# Tuning a nanobody against a myelin P2-like protein

The surface this nanobody covers runs from a hydrophobic patch on the target's helices, across neighbouring loops, to strands that mix greasy side chains with serines, threonines and a few charges. The target is a myelin P2-like protein from feather stars (Comatulida), possibly a single domain. All structures and binding outcomes here are computed predictions; none comes from an assay.

Target sequence: MPSADKFVGVYGLHKSENFDEYMKALGVGMILRNLGNTAKPTLTVTANGDSLKFFSQTTLKNTTIEFTIGKEAESSTMDGRKIKSTVVWDGEKLKEVQVSVDGKGKTTTIEREMNDEGDLVITCTVDNIVGVRVYRKK

Starting nanobody: EVQLQESGGGLVQAGGSLRLSCAASGSIANIDFIGWYRQAPGKQREVVAVIARGGSGRYVDSVKGRFTISRDNAKNTVYLQMNSLKPEDTAVYYCNVINFGLFRGGEWGKGTLVTVSS

Co-folded model of the target and the binder:
């Protein structure tokens, strides 16, 4: 069984490719896209068994996400649309599938993996549009 | 345990004003982006205003000139001043932190209901 412990760390955004096109394809409005294209978030990842927390800026509950591998949970997209999210192992990657709660929105896939340099590589996909965000340990 | 809580909603006639509060139980000084969202009956939740750490606000077109977002870091509170309210502004209003590295939002509060009668 792969271990979630490999993702634990504090990271800064190192590289971002095609993120605007991903957000646009997802239907994210111009305000959030403009902010998202210039933001350079810091991520902190912690793990406890099969549960992971991702958070930035603060430990406020509204600024973190938490998931248990294998367990479907209700959540929202960054622009507030309601989704169901399930995260499973796919080899060495964590694969997250987000589906709309109402069944009418687009399905997105978020894959998280470590590269040979120890970076956290996040690949986000909707409608054949692929965005890649590379986070480097600080 | 630590979260943002919405308050200040109510029933108001068209043309009226309300001020919503988004109170945090912890410091908001280092939070880059905080947004107000709304969800009208039968609609998806949508952003209406965003405030940056430096205090600048951004607004969707339907509320520009009528709504003002502000933050008071000393009180750990974000406000949404809503003027010239229209029946179309009727919705449950939510606040949340916006983080572009998470690919999804954090937990949401219960929101605060604003009803604008004609």

Numbering is sequential along each chain, not an antibody scheme. Each variant is built on, and compared with, the best design so far, which I call the baseline.

## 1. R58M

Binder R58, in CDR2, only grazes target I31, N34 and L35. Carrying R58M, the nanobody is predicted to underperform the baseline by a wide margin. It has no reliable pose, and arginine's faint contacts do not explain so large a loss. The baseline stays.

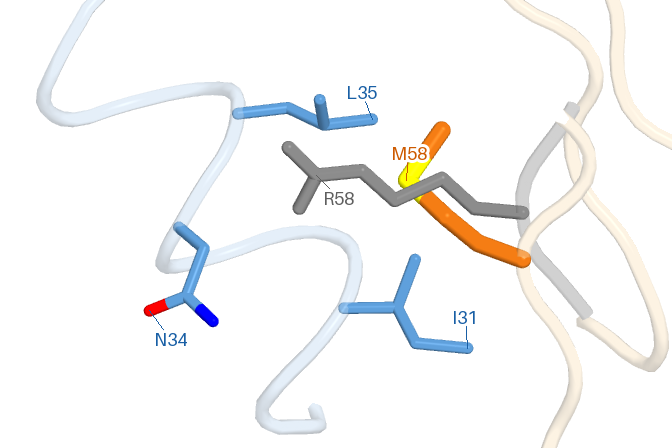
R58M beside target I31, N34 and L35, with the old side chain gray, the new one orange and target residues blue. Each close-up shows one of several predicted models, with close polar atoms joined by dashes; the text follows the consensus of the predictions, so the two can differ.

## 2. G101S

Binder G101, in CDR3, lightly touches target P41, L43 and Y135. The takeaway for G101S is that predicted binding deteriorates sharply. No convincing complex forms, perhaps because the loop needs glycine's flexibility or lacks room for a side chain. We keep glycine.

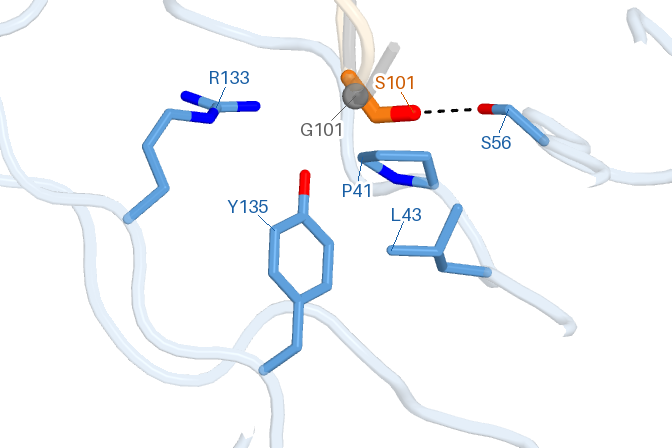
G101S among target P41, L43, S56, R133 and Y135.

## 3. G26L, F33I, L102F

In CDR1, G26 brushes target L60 and F33 rests on target L35; in CDR3, L102 lies against target F54 and I65. These mutations make the modelled binding much worse and are dropped. The pose is uncertain. Phenylalanine may crowd the leucine's site, but either CDR1 change could also be responsible.

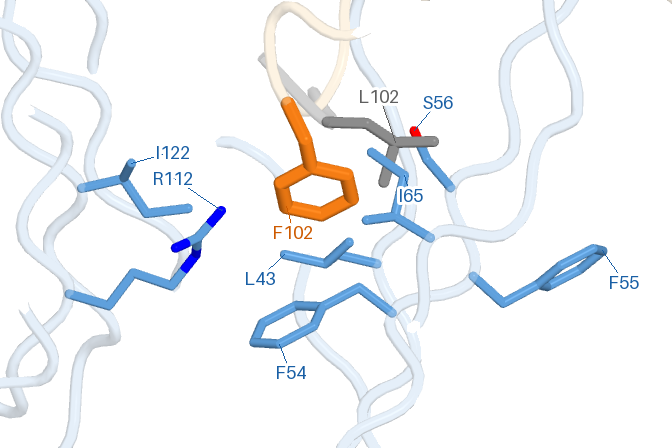
L102F with nearby target residues, including L43, F54, F55 and I65.

## 4. L102V, R104G, G106K

Binder L102 contacts target F54 and I65, while binder G106 skims target N62, T64 and S76. Between them, R104 leans on target I65 and F67, hydrogen-bonds to S85 and forms a salt bridge with E96. Introducing the three mutations is expected to lower binding steeply, so the baseline stands. The binder cannot be placed reliably. Removing the salt bridge is a plausible cause, though it is not tested alone.

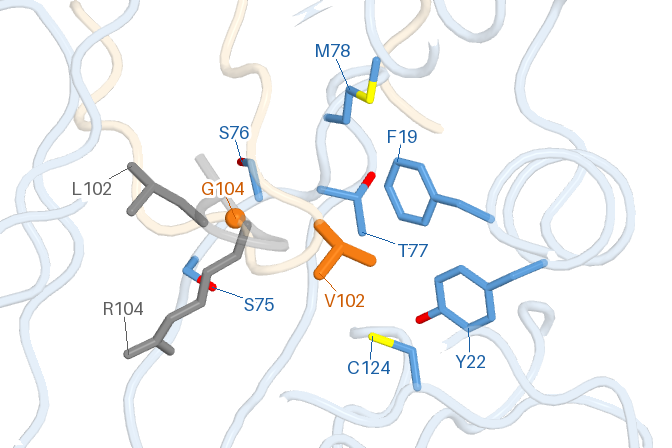
R104G and L102V with target F19, Y22, S75 to M78 and C124.

## 5. R58M, F100I, G105A

Binder R58 is in marginal contact with target I31, N34 and L35. Binder F100 spreads over target L32, L35, G36, A39 and M78, and binder G105 shares a backbone hydrogen bond with target S76. Placed in the baseline, these mutations shift predicted binding favorably, and all three carry forward.

M58 now sits against target I31 and L35, I100 retains target L35, A39 and M78, and A105 keeps the backbone bond. The pose moves: binder I98 reaches target M78, N99 bonds to target T63, and L102 picks up target F55, while some contacts with target Q57, K61 and N62 disappear. Since R58M fares badly alone, methionine's fit to the hydrophobic helix probably depends on the accompanying CDR3 changes.

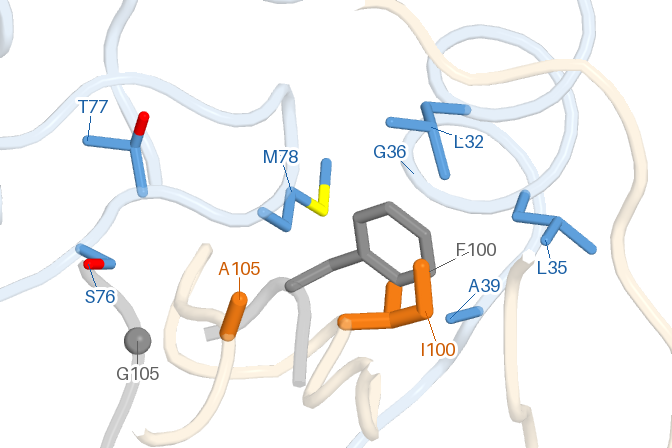
F100I and G105A with target L32, L35, G36, A39 and S76 to M78.

## 6. D32K, N99G, A105G

Binder D32 now hydrogen-bonds to target T58 and T59, N99 to target T63, and A105 to the backbone of target S76. With these mutations, the binder is predicted to grip far less well, and none is kept.

The pose shifts again. K32 rests on target T59 without the old bonds, and G99 scarcely reaches target K61 and M78. G105 keeps its bond and adds one to target S75, but framework Y37 loses its bond to target M78. The lost polar contacts may outweigh the gain.

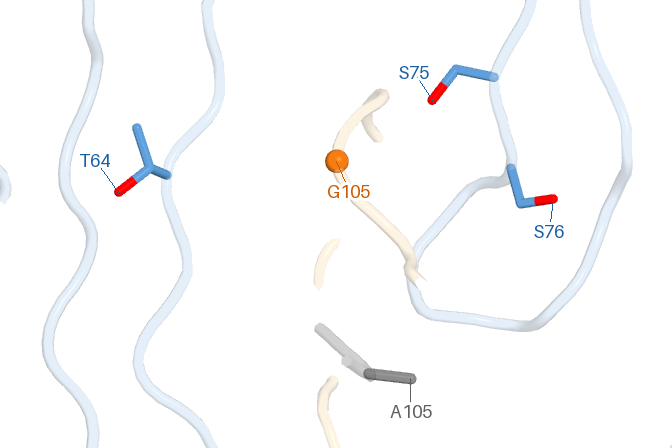
A105G near target T64, S75 and S76, with the old binder laid onto the new pose.

## 7. Y59F, L102E, F103P

Binder Y59, in CDR2, grazes target I31, and L102 nestles against target F54, F55, T64 and I65. Binder F103 touches target F19, M23, L26 and M78, sharing a backbone hydrogen bond with the last. This variant falls far short of the baseline in predicted binding and is set aside.

It has no dependable pose. Glutamate would put charge into a largely hydrophobic site, and proline removes both an aromatic ring and a backbone NH; either could be costly.

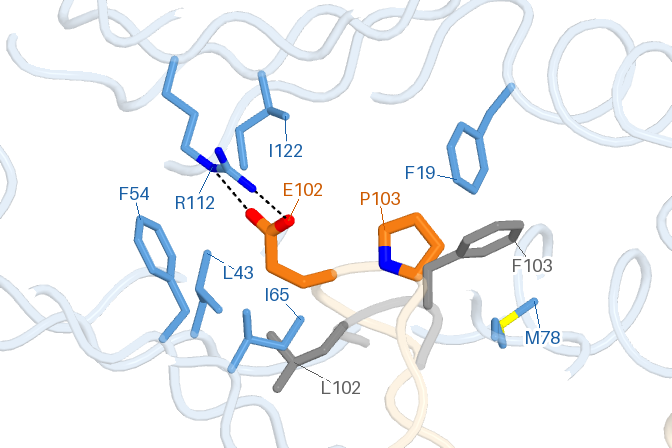
L102E and F103P with target residues including F19, F54, I65 and M78.

## 8. R104P

Binder R104 lies along target I65, hydrogen-bonds to S75 and pairs with E96. The verdict on R104P is a large fall in computed binding, so arginine stays. No trustworthy pose emerges. Proline both removes the charged side chain and constrains the backbone, so I cannot blame the salt bridge alone.

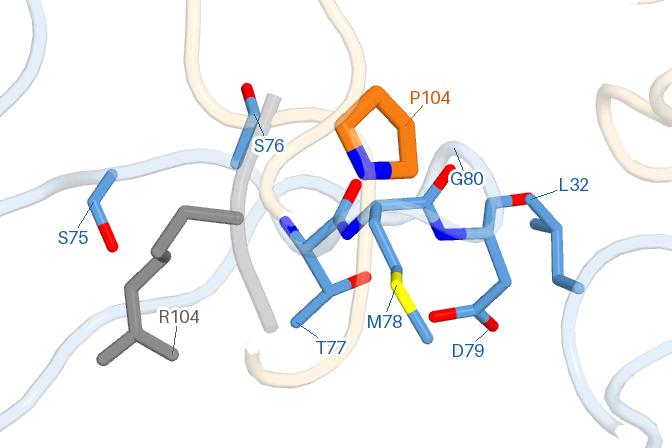
R104P near target L32 and S75 to G80, with the variant laid onto the earlier design's pose.

## 9. D32E, I100F, R104E

Binder D32 bonds to target T58 and T59, I100 contacts target L35, A39 and M78, and R104 engages target I65, S75 and E96. Together the mutations make predicted binding much weaker, and we discard them. The placement is unresolved. I suspect repulsion between binder E104 and target E96, especially as the starting design accommodates F100.

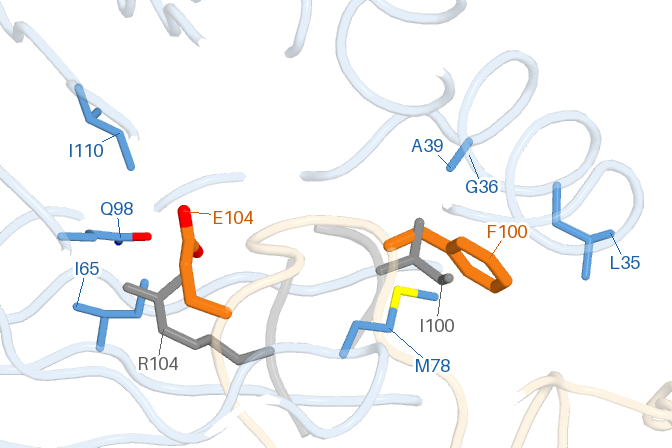
R104E and I100F with target L35, G36, A39, I65, M78, Q98 and I110.

## 10. F33Y

Binder F33 sets its ring against L35 on the target's helix. Introducing F33Y is predicted to raise binding, and this becomes the baseline.

Tyrosine keeps that contact, while framework R45 regains a hydrogen bond to the backbone of target G80. The new hydroxyl has no evident target partner, so the benefit may be indirect, through how the nanobody sits.

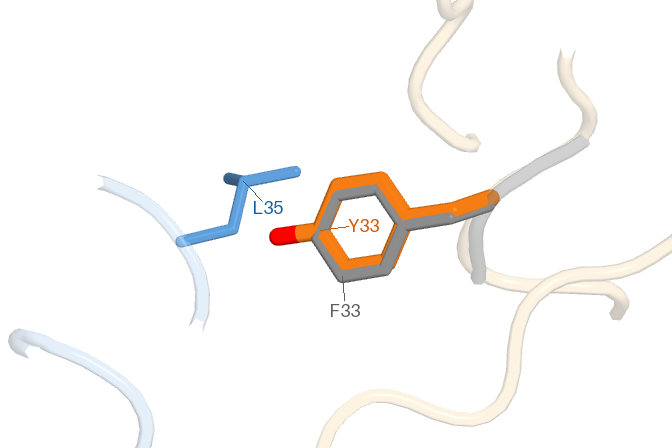
F33Y beside target L35.

## 11. A52S, G54S, N99D

Binder A52 and G54, in CDR2, make no persistent target contact; binder N99 hydrogen-bonds to target T63, including its backbone. Added to the baseline, these mutations move predicted binding upward, and all are retained.

D99 bonds to both target S56 and T63, and binder V2 gains a backbone bond to target N62, although L102 lets go of target T64. A carboxylate suits a pair of hydroxyl donors, making D99 an attractive explanation. The serines still make no steady contact, but could help by shaping CDR2.

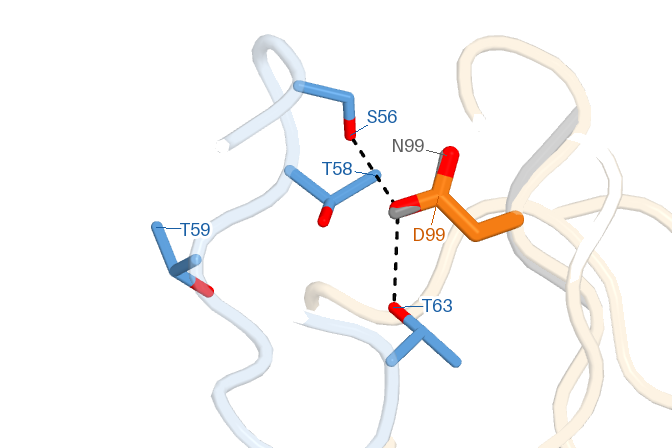
N99D among target S56, T58, T59 and T63.

## 12. D32K, Y33F, D99Q

By now binder D32 only brushes target T58, while Y33 rests on target L35 and D99 bridges target S56 and T63. With these mutations, the modelled grip is far poorer, and the baseline holds.

K32 and F33 touch the same partners as before, but Q99 keeps only target T63. Binder R45 loses its bond to target G80 and sits near the like charge of target K82, and binder Y37 stops packing against target M78. Several modest losses probably add up.

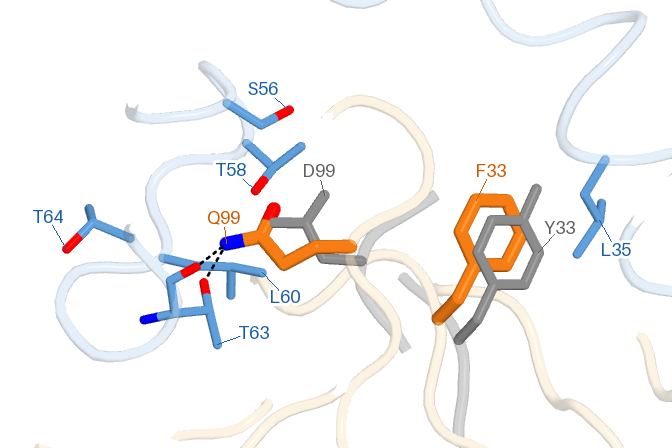
D99Q and Y33F with target L35, S56, T58, L60, T63 and T64.

## 13. A105L

Binder A105 holds target S76 backbone to backbone. The binder carrying A105L is predicted to underperform the baseline, so alanine remains.

Leucine preserves the bond and adds packing against target S76, T77 and M78. Despite further gains elsewhere, binder I98 loses target L32 and M78, and R45 loses its bond to target G80. The larger side chain seems to win contacts at the expense of existing ones.

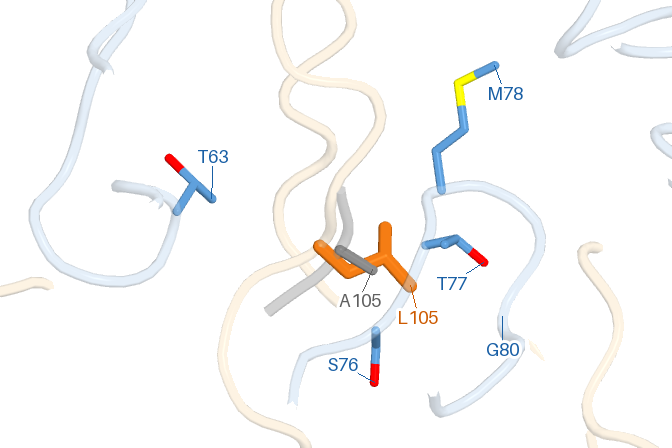
A105L near target T63, S76, T77, M78 and G80.

## 14. G101F, R104V, G106N

Binder G101 skims target P41 and Y135, and G106 skims target N62, T63 and S76. Binder R104 contacts target T63, I65, S75 and E96. The upshot here is that predicted binding deteriorates badly, and the variant is dropped. Without a credible pose, I can only infer that losing arginine and adding bulk at the glycines disrupts the loop's fit.

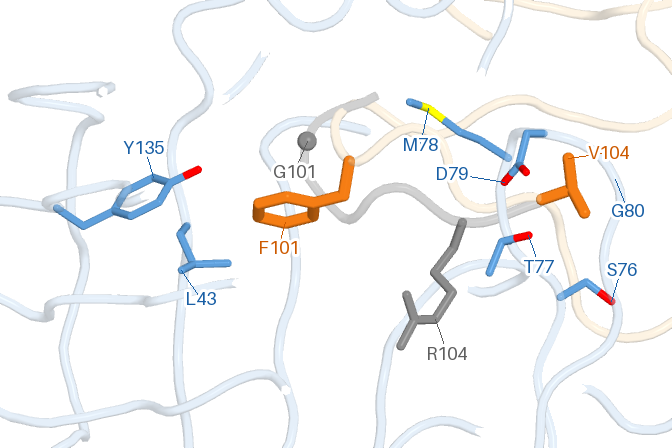
R104V and G101F near target L43, S76 to G80 and Y135, with the variant laid onto the earlier design's pose.

## 15. D99Q, L102R, F103H

Binder D99 bonds to target S56 and T63, L102 lies against target F54, F55, S56 and I65, and F103 meets target F19 and M78. These mutations make computed binding far worse, leaving the baseline unchanged. No pose is well defined. Replacing two hydrophobic anchors with more polar side chains probably hurts, and glutamine may add to the cost.

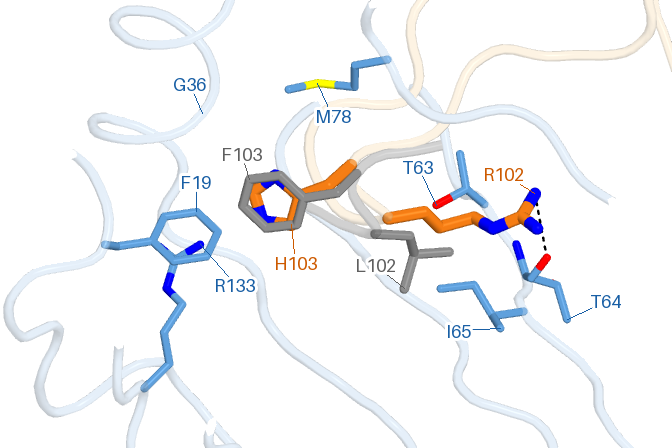
L102R and F103H with target residues including F19, T63, I65, M78 and R133.

## What this target wants from a binder

The best design is variant 11, carrying F33Y, A52S, G54S, R58M, N99D, F100I and G105A. It is predicted to bind far better than the start, with a confidently modelled interface.

Final sequence: EVQLQESGGGLVQAGGSLRLSCAASGSIANIDYIGWYRQAPGKQREVVAVISRSGSGMYVDSVKGRFTISRDNAKNTVYLQMNSLKPEDTAVYYCNVIDIGLFRAGEWGKGTLVTVSS

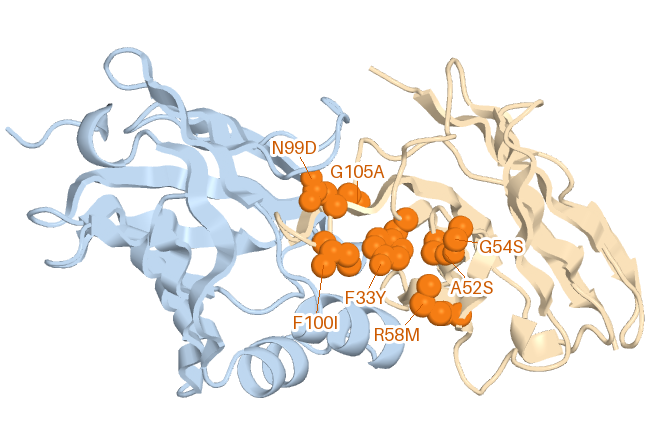
The final complex, with the target pale blue, the binder pale orange and side chains that differ from the start as orange spheres.

The predictions favor an interface carried by CDR3. Binder I98, I100, L102 and F103 supply hydrophobic side chains for target F19, L32, L35, F54, I65 and M78. Alongside them, the favored polar groups are a short hydrogen-bond acceptor at binder position 99, for target S56 and T63, and arginine at 104, for target E96. Small residues suit binder positions 101 and 105: glycine at the first, and alanine at the second, whose backbone pairs with target S76.

Outside CDR3, binder Y33 and M58 cover the target's helix around L35, though methionine is favored only in combination with other mutations. Framework Y37, R45 and W108 hold the target's S76 to K82 stretch.

The models argue against replacing binder R104, enlarging G101 or putting leucine at 105. They also disfavor variants with charged or polar residues at 102 and 103, although that evidence comes entirely from combined mutations.